Interviewer: What chemical problem does this site pose?

Designer: The target, a DUF2185 domain-containing protein from Chitinophaga, presents acidic loops beside strands rich in aromatic residues. A binder has to cover nonpolar surface while compensating any carboxylates it pulls out of water.

Interviewer: The target sequence is: MNVAVFTTRYVYREGKPILYVFHHDEDGAWEFIGSDKSVNETDYMIIALEEIIKLDPSVLELADLPLGWAAYRDRTDAPWNLYLME

Our starting binder, a nanobody, is: QVQLVESGGGLVQAGGSLRLSCTASGRTSSISRVAWFRQAPGKERDRVSAIALLTGGTWYHDSVKGRFTISRDNAKNTVYLQMNSLKPEDTAVYYCAARIYSYIPVFKVYDYWGQGTQVTVSS

Co-folded model of the target and the binder:
């Protein structure tokens, strides 16, 4: 069974790059988002993790990202910078 | 734009209880996650508890687990922190913070912050 994750329509529909990943400790949810723009609630989407991996397999580098941690990168070919969510 | 206002802080003896409230106004339907933080003088700000509004999931720092309970009242746009069995080390300014949709400040998670409410626990 595939895992449900959060993203935006900008990532999923418009192909904008994934630049931030969150592994939330409140509910164990994964969130994959891109640009620095604010988005409306209606742009927020729940999709299968498999769909994120199809869009950008480099997210597999974060398979071990612990609960309560996030990752950021400047562009899709840059290394991930890990940080504690606070 | 979202505004957060904390209330319910005060002075209480060790072993006592307080309930903090975080009331949101503005574009409150955009809030996805709320957290309580605290900061004692000379210390870094630490996350105490958090709630995911879409799923109802909650998280507690180990130092408060079993003593604090986070909850919400969607009709009032309010998140609560029930603090029981308070200890002097719980003394701090408590802040609520909200994550709204995919807002991206570099190395940040929460977009809006309240001004804080003081909690003082005496021996």
């Amino acid at each position: 069974m595939n895992v449900a994750v959060f993203t935006t329509r900008y990532v999923y529909r418009e192909g904008k790059p994934i630049l931030y990943v969150f592994h939330h400790d409140e509910d164990g949810a994964w969130e994959f988002i891109g640009s620095d723009k604010s988005v409306n609630e209606t742009d927020y989407m729940i999709i299968a993790l498999e769909e994120i991996i199809k869009l950008d397999p480099s997210v597999l580098e974060l398979a071990d990202l612990p609960l309560g941690w996030a990752a950021y990168r400047d562009r899709t070919d840059a290394p991930w910078n890990l940080y504690l969510m606070e | 734009q979202v505004q957060l206002v904390e209330s319910g802080g005060g002075l209480v003896q060790a072993g006592g209880s307080l309930r903090l409230s975080c009331t949101a106004s503005g574009r409150t339907s955009s809030i996805s996650r709320v957290a309580w933080f605290r900061q004692a003088p000379g210390k870094e700000r630490d996350r105490v508890s958090a709630i995911a509004l879409l799923t109802g999931g909650t998280w507690y720092h180990d130092s408060v687990k079993g003593r604090f309970t986070i909850s919400r009242d969607n009709a009032k746009n309010t998140v609560y922190l029930q603090m029981n069995s308070l200890k002097p080390e719980d003394t701090a300014v408590y802040y609520c913070a909200a994550r709204i949709y995919s807002y991206i400040p570099v190395f940040k998670v929460y977009d809006y912050w309240g001004q804080g409410t003081q909690v003082t626990v005496s021996s």

Numbering is sequential along each chain, with no antibody scheme. What is the evidence?

Designer: Every structure, and every verdict on stronger, weaker or unchanged binding, is computed rather than measured.

Interviewer: In the binder's CDR2 loop, Thr55 hydrogen-bonds to target Asp27 and rests against it. Quick sanity check on Thr55Ser: gain, loss, or wash?

Designer: A predicted loss. Serine keeps the hydrogen bond but gives up the packing, suggesting that threonine's methyl group helps the fit. Only improvements carry forward, so the starting design remains the current lead.

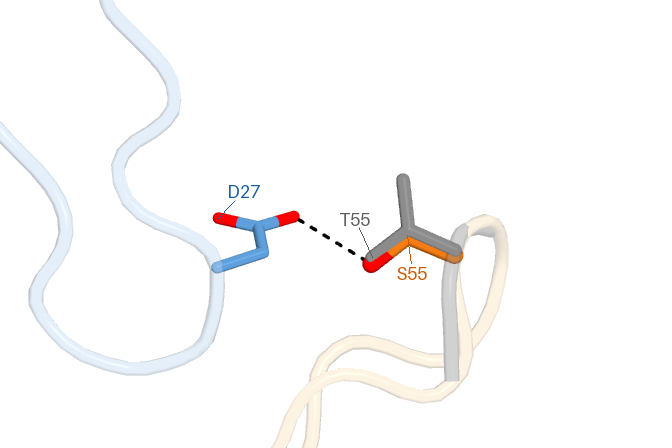
Thr55Ser beside target Asp27, with the old side chain gray, the new one orange and target residues blue. Here and below, any dashes link polar atoms that lie close in one sampled model; a bond that most other predictions lack is treated as absent in the text.

Interviewer: In CDR1, Ser30 has no stable contact, while Arg33 lies against target His24 and forms salt bridges with Glu26 and Asp27. CDR3's Tyr110 grazes that glutamate. How do Ser30Ala, Arg33Ile and Tyr110Phe alter recognition?

Designer: Predicted recognition worsens sharply, and no reliable binding mode emerges. Losing the salt bridges is a plausible cause, though this variant cannot separate the substitutions.

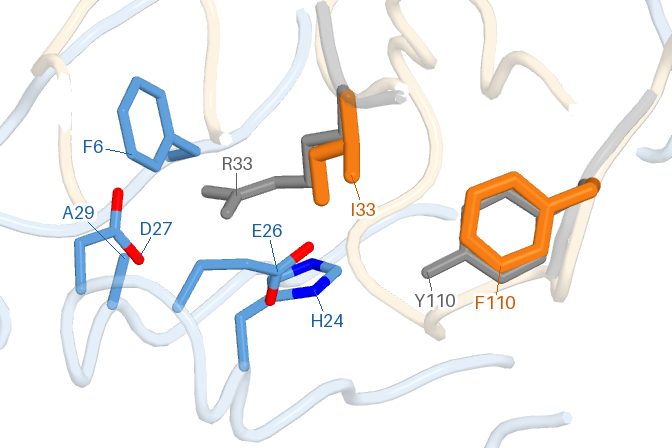
Arg33Ile and Tyr110Phe, overlaid on the earlier pose near target His24, Glu26 and Asp27.

Interviewer: Arg33Tyr replaces the same salt-bridging arginine, and Val106Ile changes a CDR3 residue touching target Tyr72. Do they make a better binder?

Designer: No, a far worse one in the prediction, with no dependable placement. Tyrosine can donate a hydrogen bond but lacks a positive charge, which may matter here; Val106Ile could also contribute.

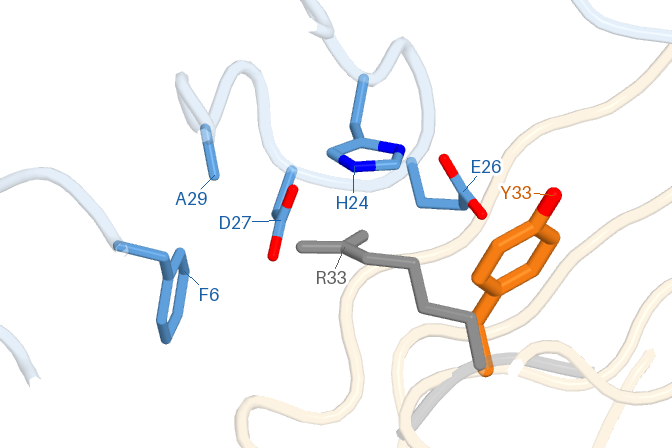
Arg33Tyr, overlaid on the earlier pose near target His24, Glu26 and Asp27.

Interviewer: Binder Ala52 touches target Asp27. In CDR3, Phe107 contacts target Tyr72, Asn81 and Tyr83, and Val109 meets target Met85. Ala52Pro, Phe107Gly and Val109Gln: gain, loss, or wash?

Designer: A predicted gain, and this becomes the current lead. Pro52 and Gln109 keep their predecessors' partners, while Gly107 trades aromatic packing for a backbone-to-backbone hydrogen bond with target Glu86. CDR2 gains packing against target Phe6 and Glu41 but loses hydrogen bonds to Asp25 and Glu26. Glycine may let the backbones approach, although the credit belongs to the combination.

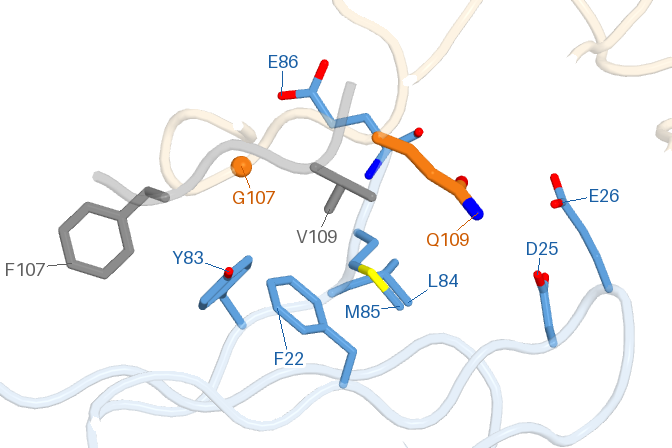
Val109Gln and Phe107Gly near target Tyr83, Met85 and Glu86.

Interviewer: Tyr103 in CDR3 only brushes target Lys37. How does Tyr103Gln alter recognition?

Designer: Modelled recognition improves greatly, so the current lead takes Gln103. It settles against target Tyr20. Elsewhere, binder Gln109 gains a hydrogen bond to target Asp25, Tyr110 packs against target Glu26, and Arg99 exchanges its salt bridge with target Glu31 for contact with His24. The slimmer, flexible side chain probably lets the whole loop seat differently.

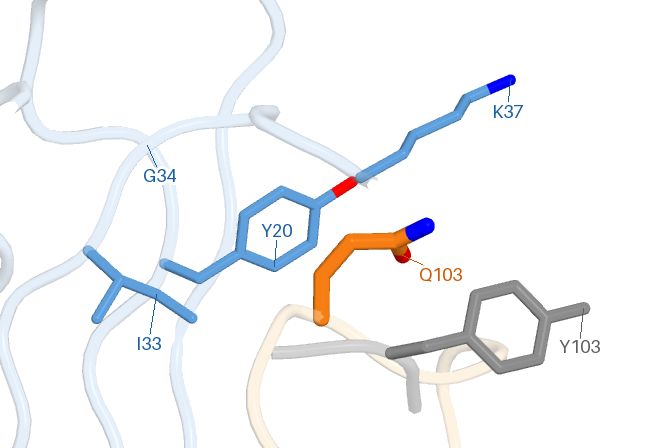
Tyr103Gln near target Tyr20, Ile33 and Lys37.

Interviewer: Binder Ser102 hydrogen-bonds to the backbone of target Asp36 and touches Val39. Gln103 and Gly107 hold target Tyr20 and Glu86, respectively. Do Ser102Phe, Gln103Tyr and Gly107Pro make a better binder?

Designer: No, predicted binding is much worse. Phe102 reaches target Asn40 and Glu41, but neither Tyr103 nor Pro107 finds a lasting partner. Reversing the helpful glutamine substitution probably hurts, and proline both restricts the backbone and removes its amide hydrogen.

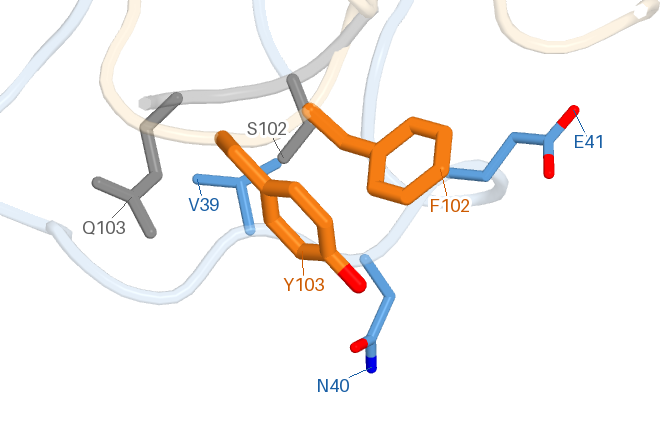
Ser102Phe and Gln103Tyr near target Val39, Asn40 and Glu41, with the old binder overlaid on the new pose.

Interviewer: Binder Ala50 and Tyr110 both touch target Glu26, the tyrosine also through a hydrogen bond. Quick check on Ala50Pro with Tyr110Arg: gain, loss, or wash?

Designer: A large predicted loss, leaving the complex uncertain. Arginine looks attractive beside glutamate, but it may not replace the ring's packing, or proline may distort the start of CDR2.

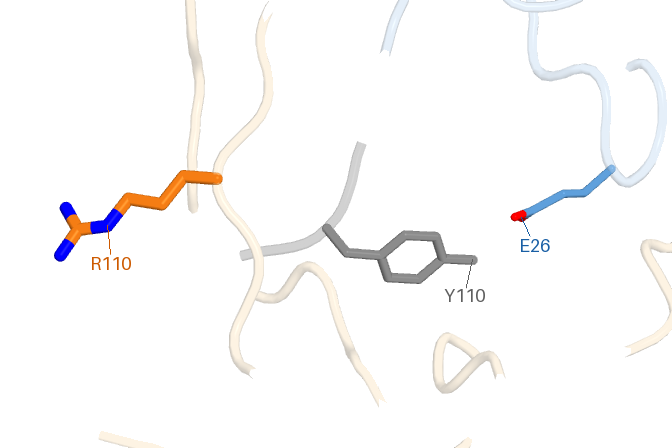
Tyr110Arg, overlaid on the earlier pose beside target Glu26.

Interviewer: CDR3's Tyr101 covers target Val39, Asn40, Glu41 and Tyr44, while Ser102 still engages target Asp36 and Val39. How do Tyr101Phe and Ser102Gly alter recognition?

Designer: It improves in the model, and both join the current lead. Phe101 covers the same patch, so the hydroxyl seems dispensable. Gly102 replaces serine's contacts with a hydrogen bond from its backbone to target Tyr44, perhaps helped by glycine's conformational freedom. Either substitution could be responsible.

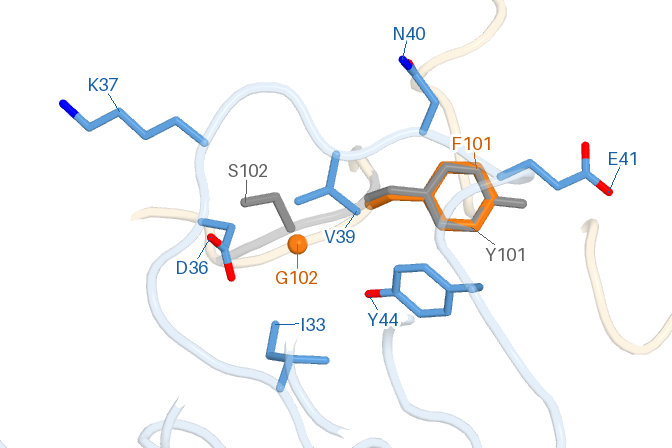
Tyr101Phe and Ser102Gly near target Asp36, Val39, Asn40, Glu41 and Tyr44.

Interviewer: Binder Val106 sits against target Tyr72 and Tyr83. Gln109 hydrogen-bonds to target Asp25 and the Glu86 backbone, and lies along Met85 and Glu86. Do Val106Gly and Gln109Ser make a better binder?

Designer: No, a worse one by prediction. Of those contacts, only the backbone bond survives. Both side chains shrink, and apparently no longer reach their partners.

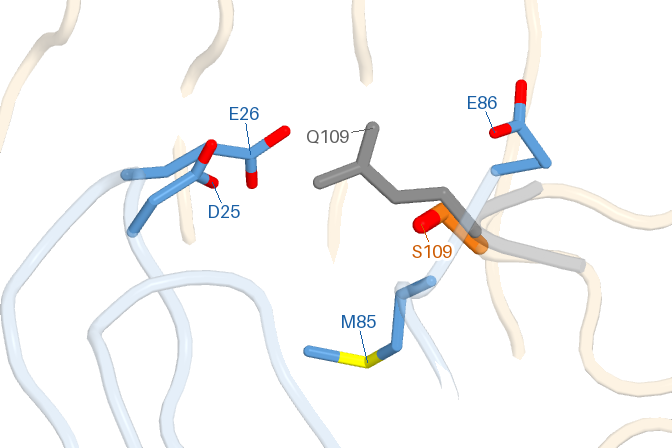
Gln109Ser near target Asp25, Met85 and Glu86.

Interviewer: Binder Phe101 spans target Val39, Asn40, Glu41 and Tyr44. Phe101Ile: gain, loss, or wash?

Designer: A large computed loss. Isoleucine retains only Tyr44, and the hydrogen bonds from binder Gly102 to target Tyr44 and from Gln109 to target Asp25 disappear. Hydrophobicity alone seems insufficient, since a short branched chain covers less than a flat ring.

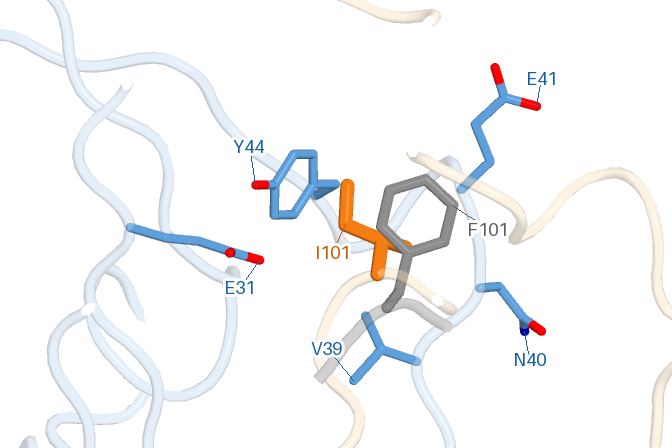
Phe101Ile near target Val39, Asn40, Glu41 and Tyr44.

Interviewer: In CDR2, Leu54 contacts target Phe6, Glu41 and Tyr44. How does Leu54His alter recognition?

Designer: Predicted recognition is essentially unchanged, so leucine stays. Histidine keeps only Phe6, while binder Ser29 gains a hydrogen bond to target Asn40, possibly offsetting the lost packing.

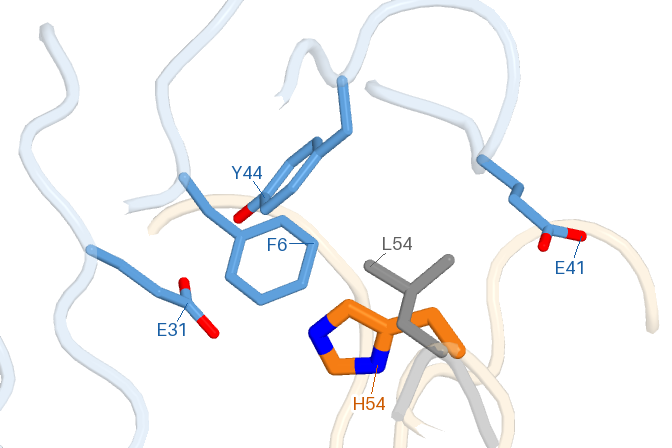
Leu54His near target Phe6, Glu41 and Tyr44.

Interviewer: Phe101Trp enlarges the ring lying across target Val39 through Glu41 and Tyr44. Does that make a better binder?

Designer: No, it is predicted to be far worse. Tryptophan misses Val39, binder Leu54 leaves target Glu41, and Ile104 replaces Gln103 against target Tyr20. The larger ring probably pushes its neighbours out of position.

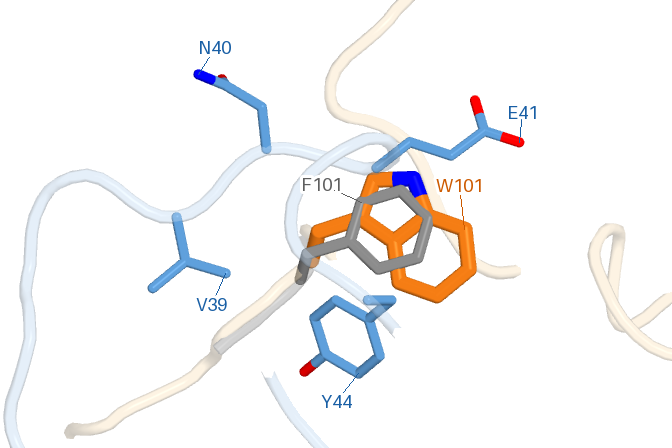
Phe101Trp near target Val39, Asn40, Glu41 and Tyr44.

Interviewer: Binder Arg33 pairs with target Glu26 and Asp27, Gly102 bonds to target Tyr44, and Val106 meets target Tyr72 and Tyr83. Arg33Tyr, Gly102Ala and Val106Thr: gain, loss, or wash?

Designer: A heavy predicted loss. Tyr33 touches target His24 and both acids, even hydrogen-bonding to Asp27, but the salt bridges are gone. Ala102 makes only glancing contacts, and Thr106 has no stable partner. With all these regions disturbed, the blame cannot be assigned.

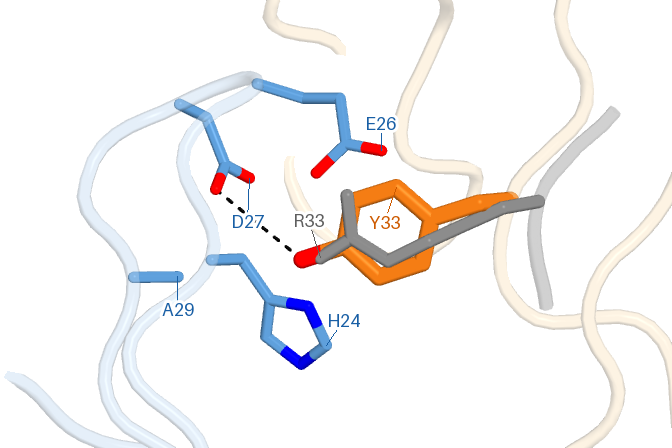
Arg33Tyr near target His24, Glu26 and Asp27.

Interviewer: Binder Gln103 rests against target Tyr20. How does Gln103Phe alter recognition?

Designer: It is about unchanged in the model, and glutamine stays. Phenylalanine touches target Tyr20 and Ser35. That qualifies my explanation about slimness, because a ring can fit here. Reaching Tyr20 may be what counts, and tyrosine's hydroxyl may interfere with that.

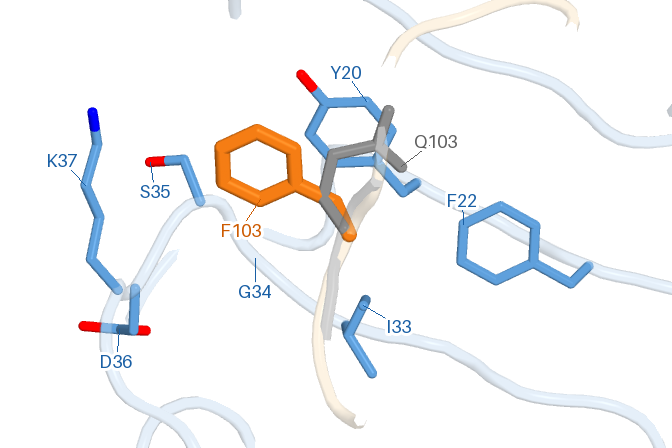
Gln103Phe near target Tyr20 and Ser35.

Interviewer: Arg33Met changes only the arginine that contacts target His24, Glu26 and Asp27. Does it make a better binder?

Designer: No, the prediction is far worse, without a trustworthy docking arrangement. Methionine is long and flexible but neutral. This isolates the position and suggests that the acidic loop needs arginine's charged, hydrogen-bonding tip.

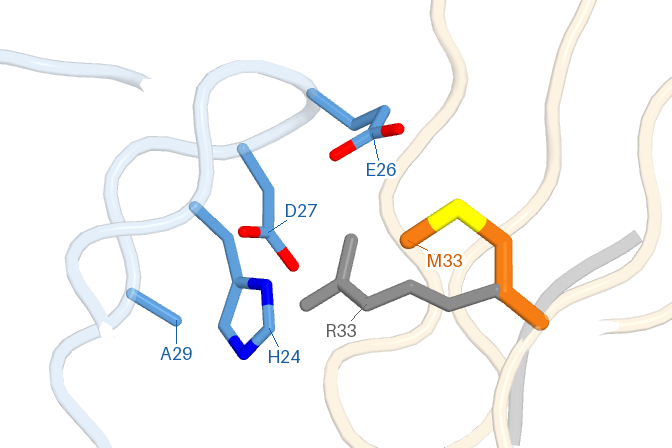
Arg33Met near target His24, Glu26 and Asp27.

Interviewer: Binder Ser29 and Ser30 skim target Asn40, the former also Glu41, while Gly102 bonds to target Tyr44. Quick check on Ser29Asp, Ser30Arg and Gly102Asn: gain, loss, or wash?

Designer: A predicted loss. Arg30 hydrogen-bonds to the backbone of target Val39. Asn102 keeps the Tyr44 bond, adds one to the target's Asp36 backbone, and touches Ile33 and Val39. These additions don't explain the result, though binder Gln103 does yield target Tyr20 to Ile104.

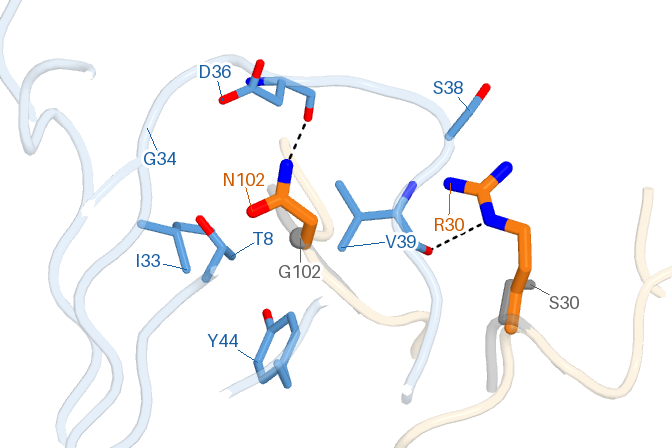
Gly102Asn and Ser30Arg near target Ile33, Asp36, Val39 and Tyr44.

Interviewer: Binder Ser29 lies at the fringe of target Asn40 and Glu41, and Pro52 sits against target Asp27. How do Ser29Lys and Pro52Ile alter recognition?

Designer: Computed recognition is much the same, so neither is kept. Lys29 remains peripheral and Ile52 still touches Asp27, although binder Thr55 loses its hold on that aspartate. This edge appears to tolerate some rearrangement.

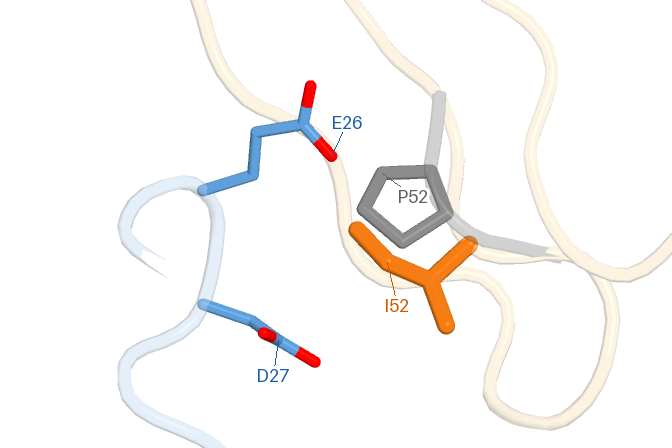
Pro52Ile near target Glu26 and Asp27.

Interviewer: Binder Gly107 shares a backbone hydrogen bond with target Glu86. Does restoring the ring with Gly107Phe make a better binder?

Designer: No, a worse one is predicted. Phe107 keeps the bond and touches target Tyr83, but Val106 loses that tyrosine, Gln109 loses its packing against target Glu86, and Gln103 leaves target Tyr20. Glycine's advantage therefore seems to lie in leaving its neighbours room.

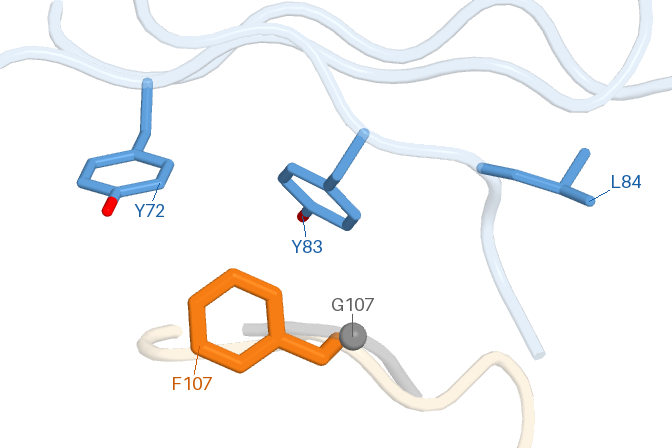
Gly107Phe near target Tyr72, Tyr83 and Leu84.

Interviewer: Binder Ser29 hardly reaches target Asn40 and Glu41, and Gly102 has its bond to target Tyr44. Ser29Arg with Gly102Asp: gain, loss, or wash?

Designer: A loss in predicted binding. Arg29 stays marginal. Asp102 hydrogen-bonds to the backbone of target Ser38 and Val39 but abandons Tyr44, and binder Gln103 again leaves target Tyr20. The new bonds may draw CDR3 away from a better arrangement, although the aspartate's effect is not isolated.

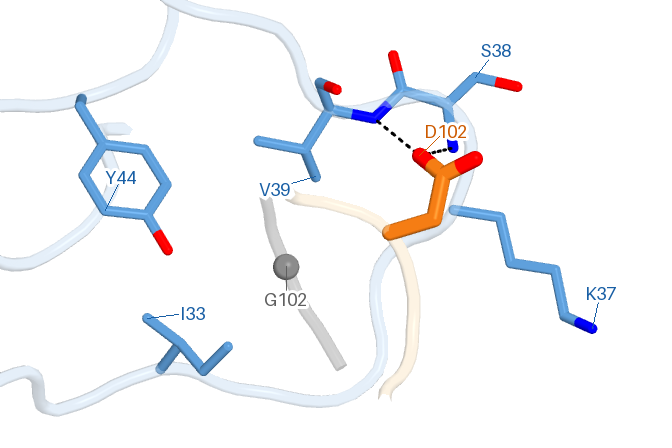
Gly102Asp near target Ser38, Val39 and Tyr44.

Interviewer: Which design comes out best overall?

Designer: The current lead, carrying Ala52Pro, Tyr101Phe, Ser102Gly, Tyr103Gln, Phe107Gly and Val109Gln. It is predicted to bind far better than the start, with a confidently modelled interface. Its sequence is: QVQLVESGGGLVQAGGSLRLSCTASGRTSSISRVAWFRQAPGKERDRVSAIPLLTGGTWYHDSVKGRFTISRDNAKNTVYLQMNSLKPEDTAVYYCAARIFGQIPVGKQYDYWGQGTQVTVSS

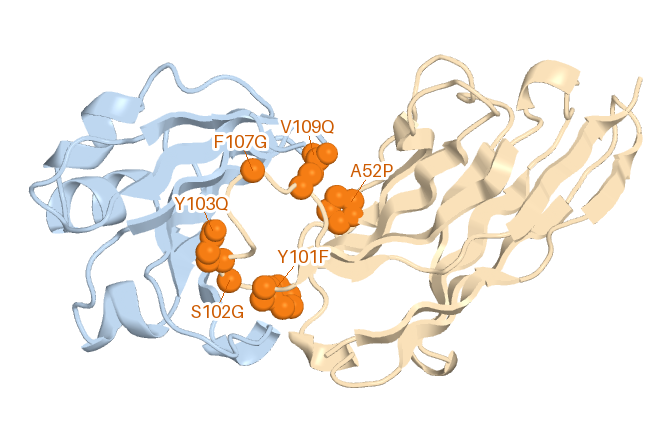
The final complex, with the target pale blue, the binder pale orange and side chains that differ from the start as orange spheres.

Interviewer: So what does this target want from a binder?

Designer: The predictions favor binder Arg33 against target Glu26 and Asp27, with Arg47, Thr55 and Tyr110 also engaging that acidic loop. In CDR3 they favor a phenylalanine-sized ring at 101 across target Val39 through Glu41 and Tyr44, and glutamine or phenylalanine at 103 against target Tyr20. Glycine is preferred at 107 and probably at 102, both making backbone hydrogen bonds. Val106 against the target's tyrosines and Gln109 reaching target Asp25 also look useful, though that evidence comes from combined substitutions.

They argue against a neutral residue at binder position 33, isoleucine or tryptophan at 101, tyrosine at 103 and serine at 55. Positions 29, 52 and 54 appear more forgiving. A new contact deserves caution whenever it comes at the expense of those its neighbours already make.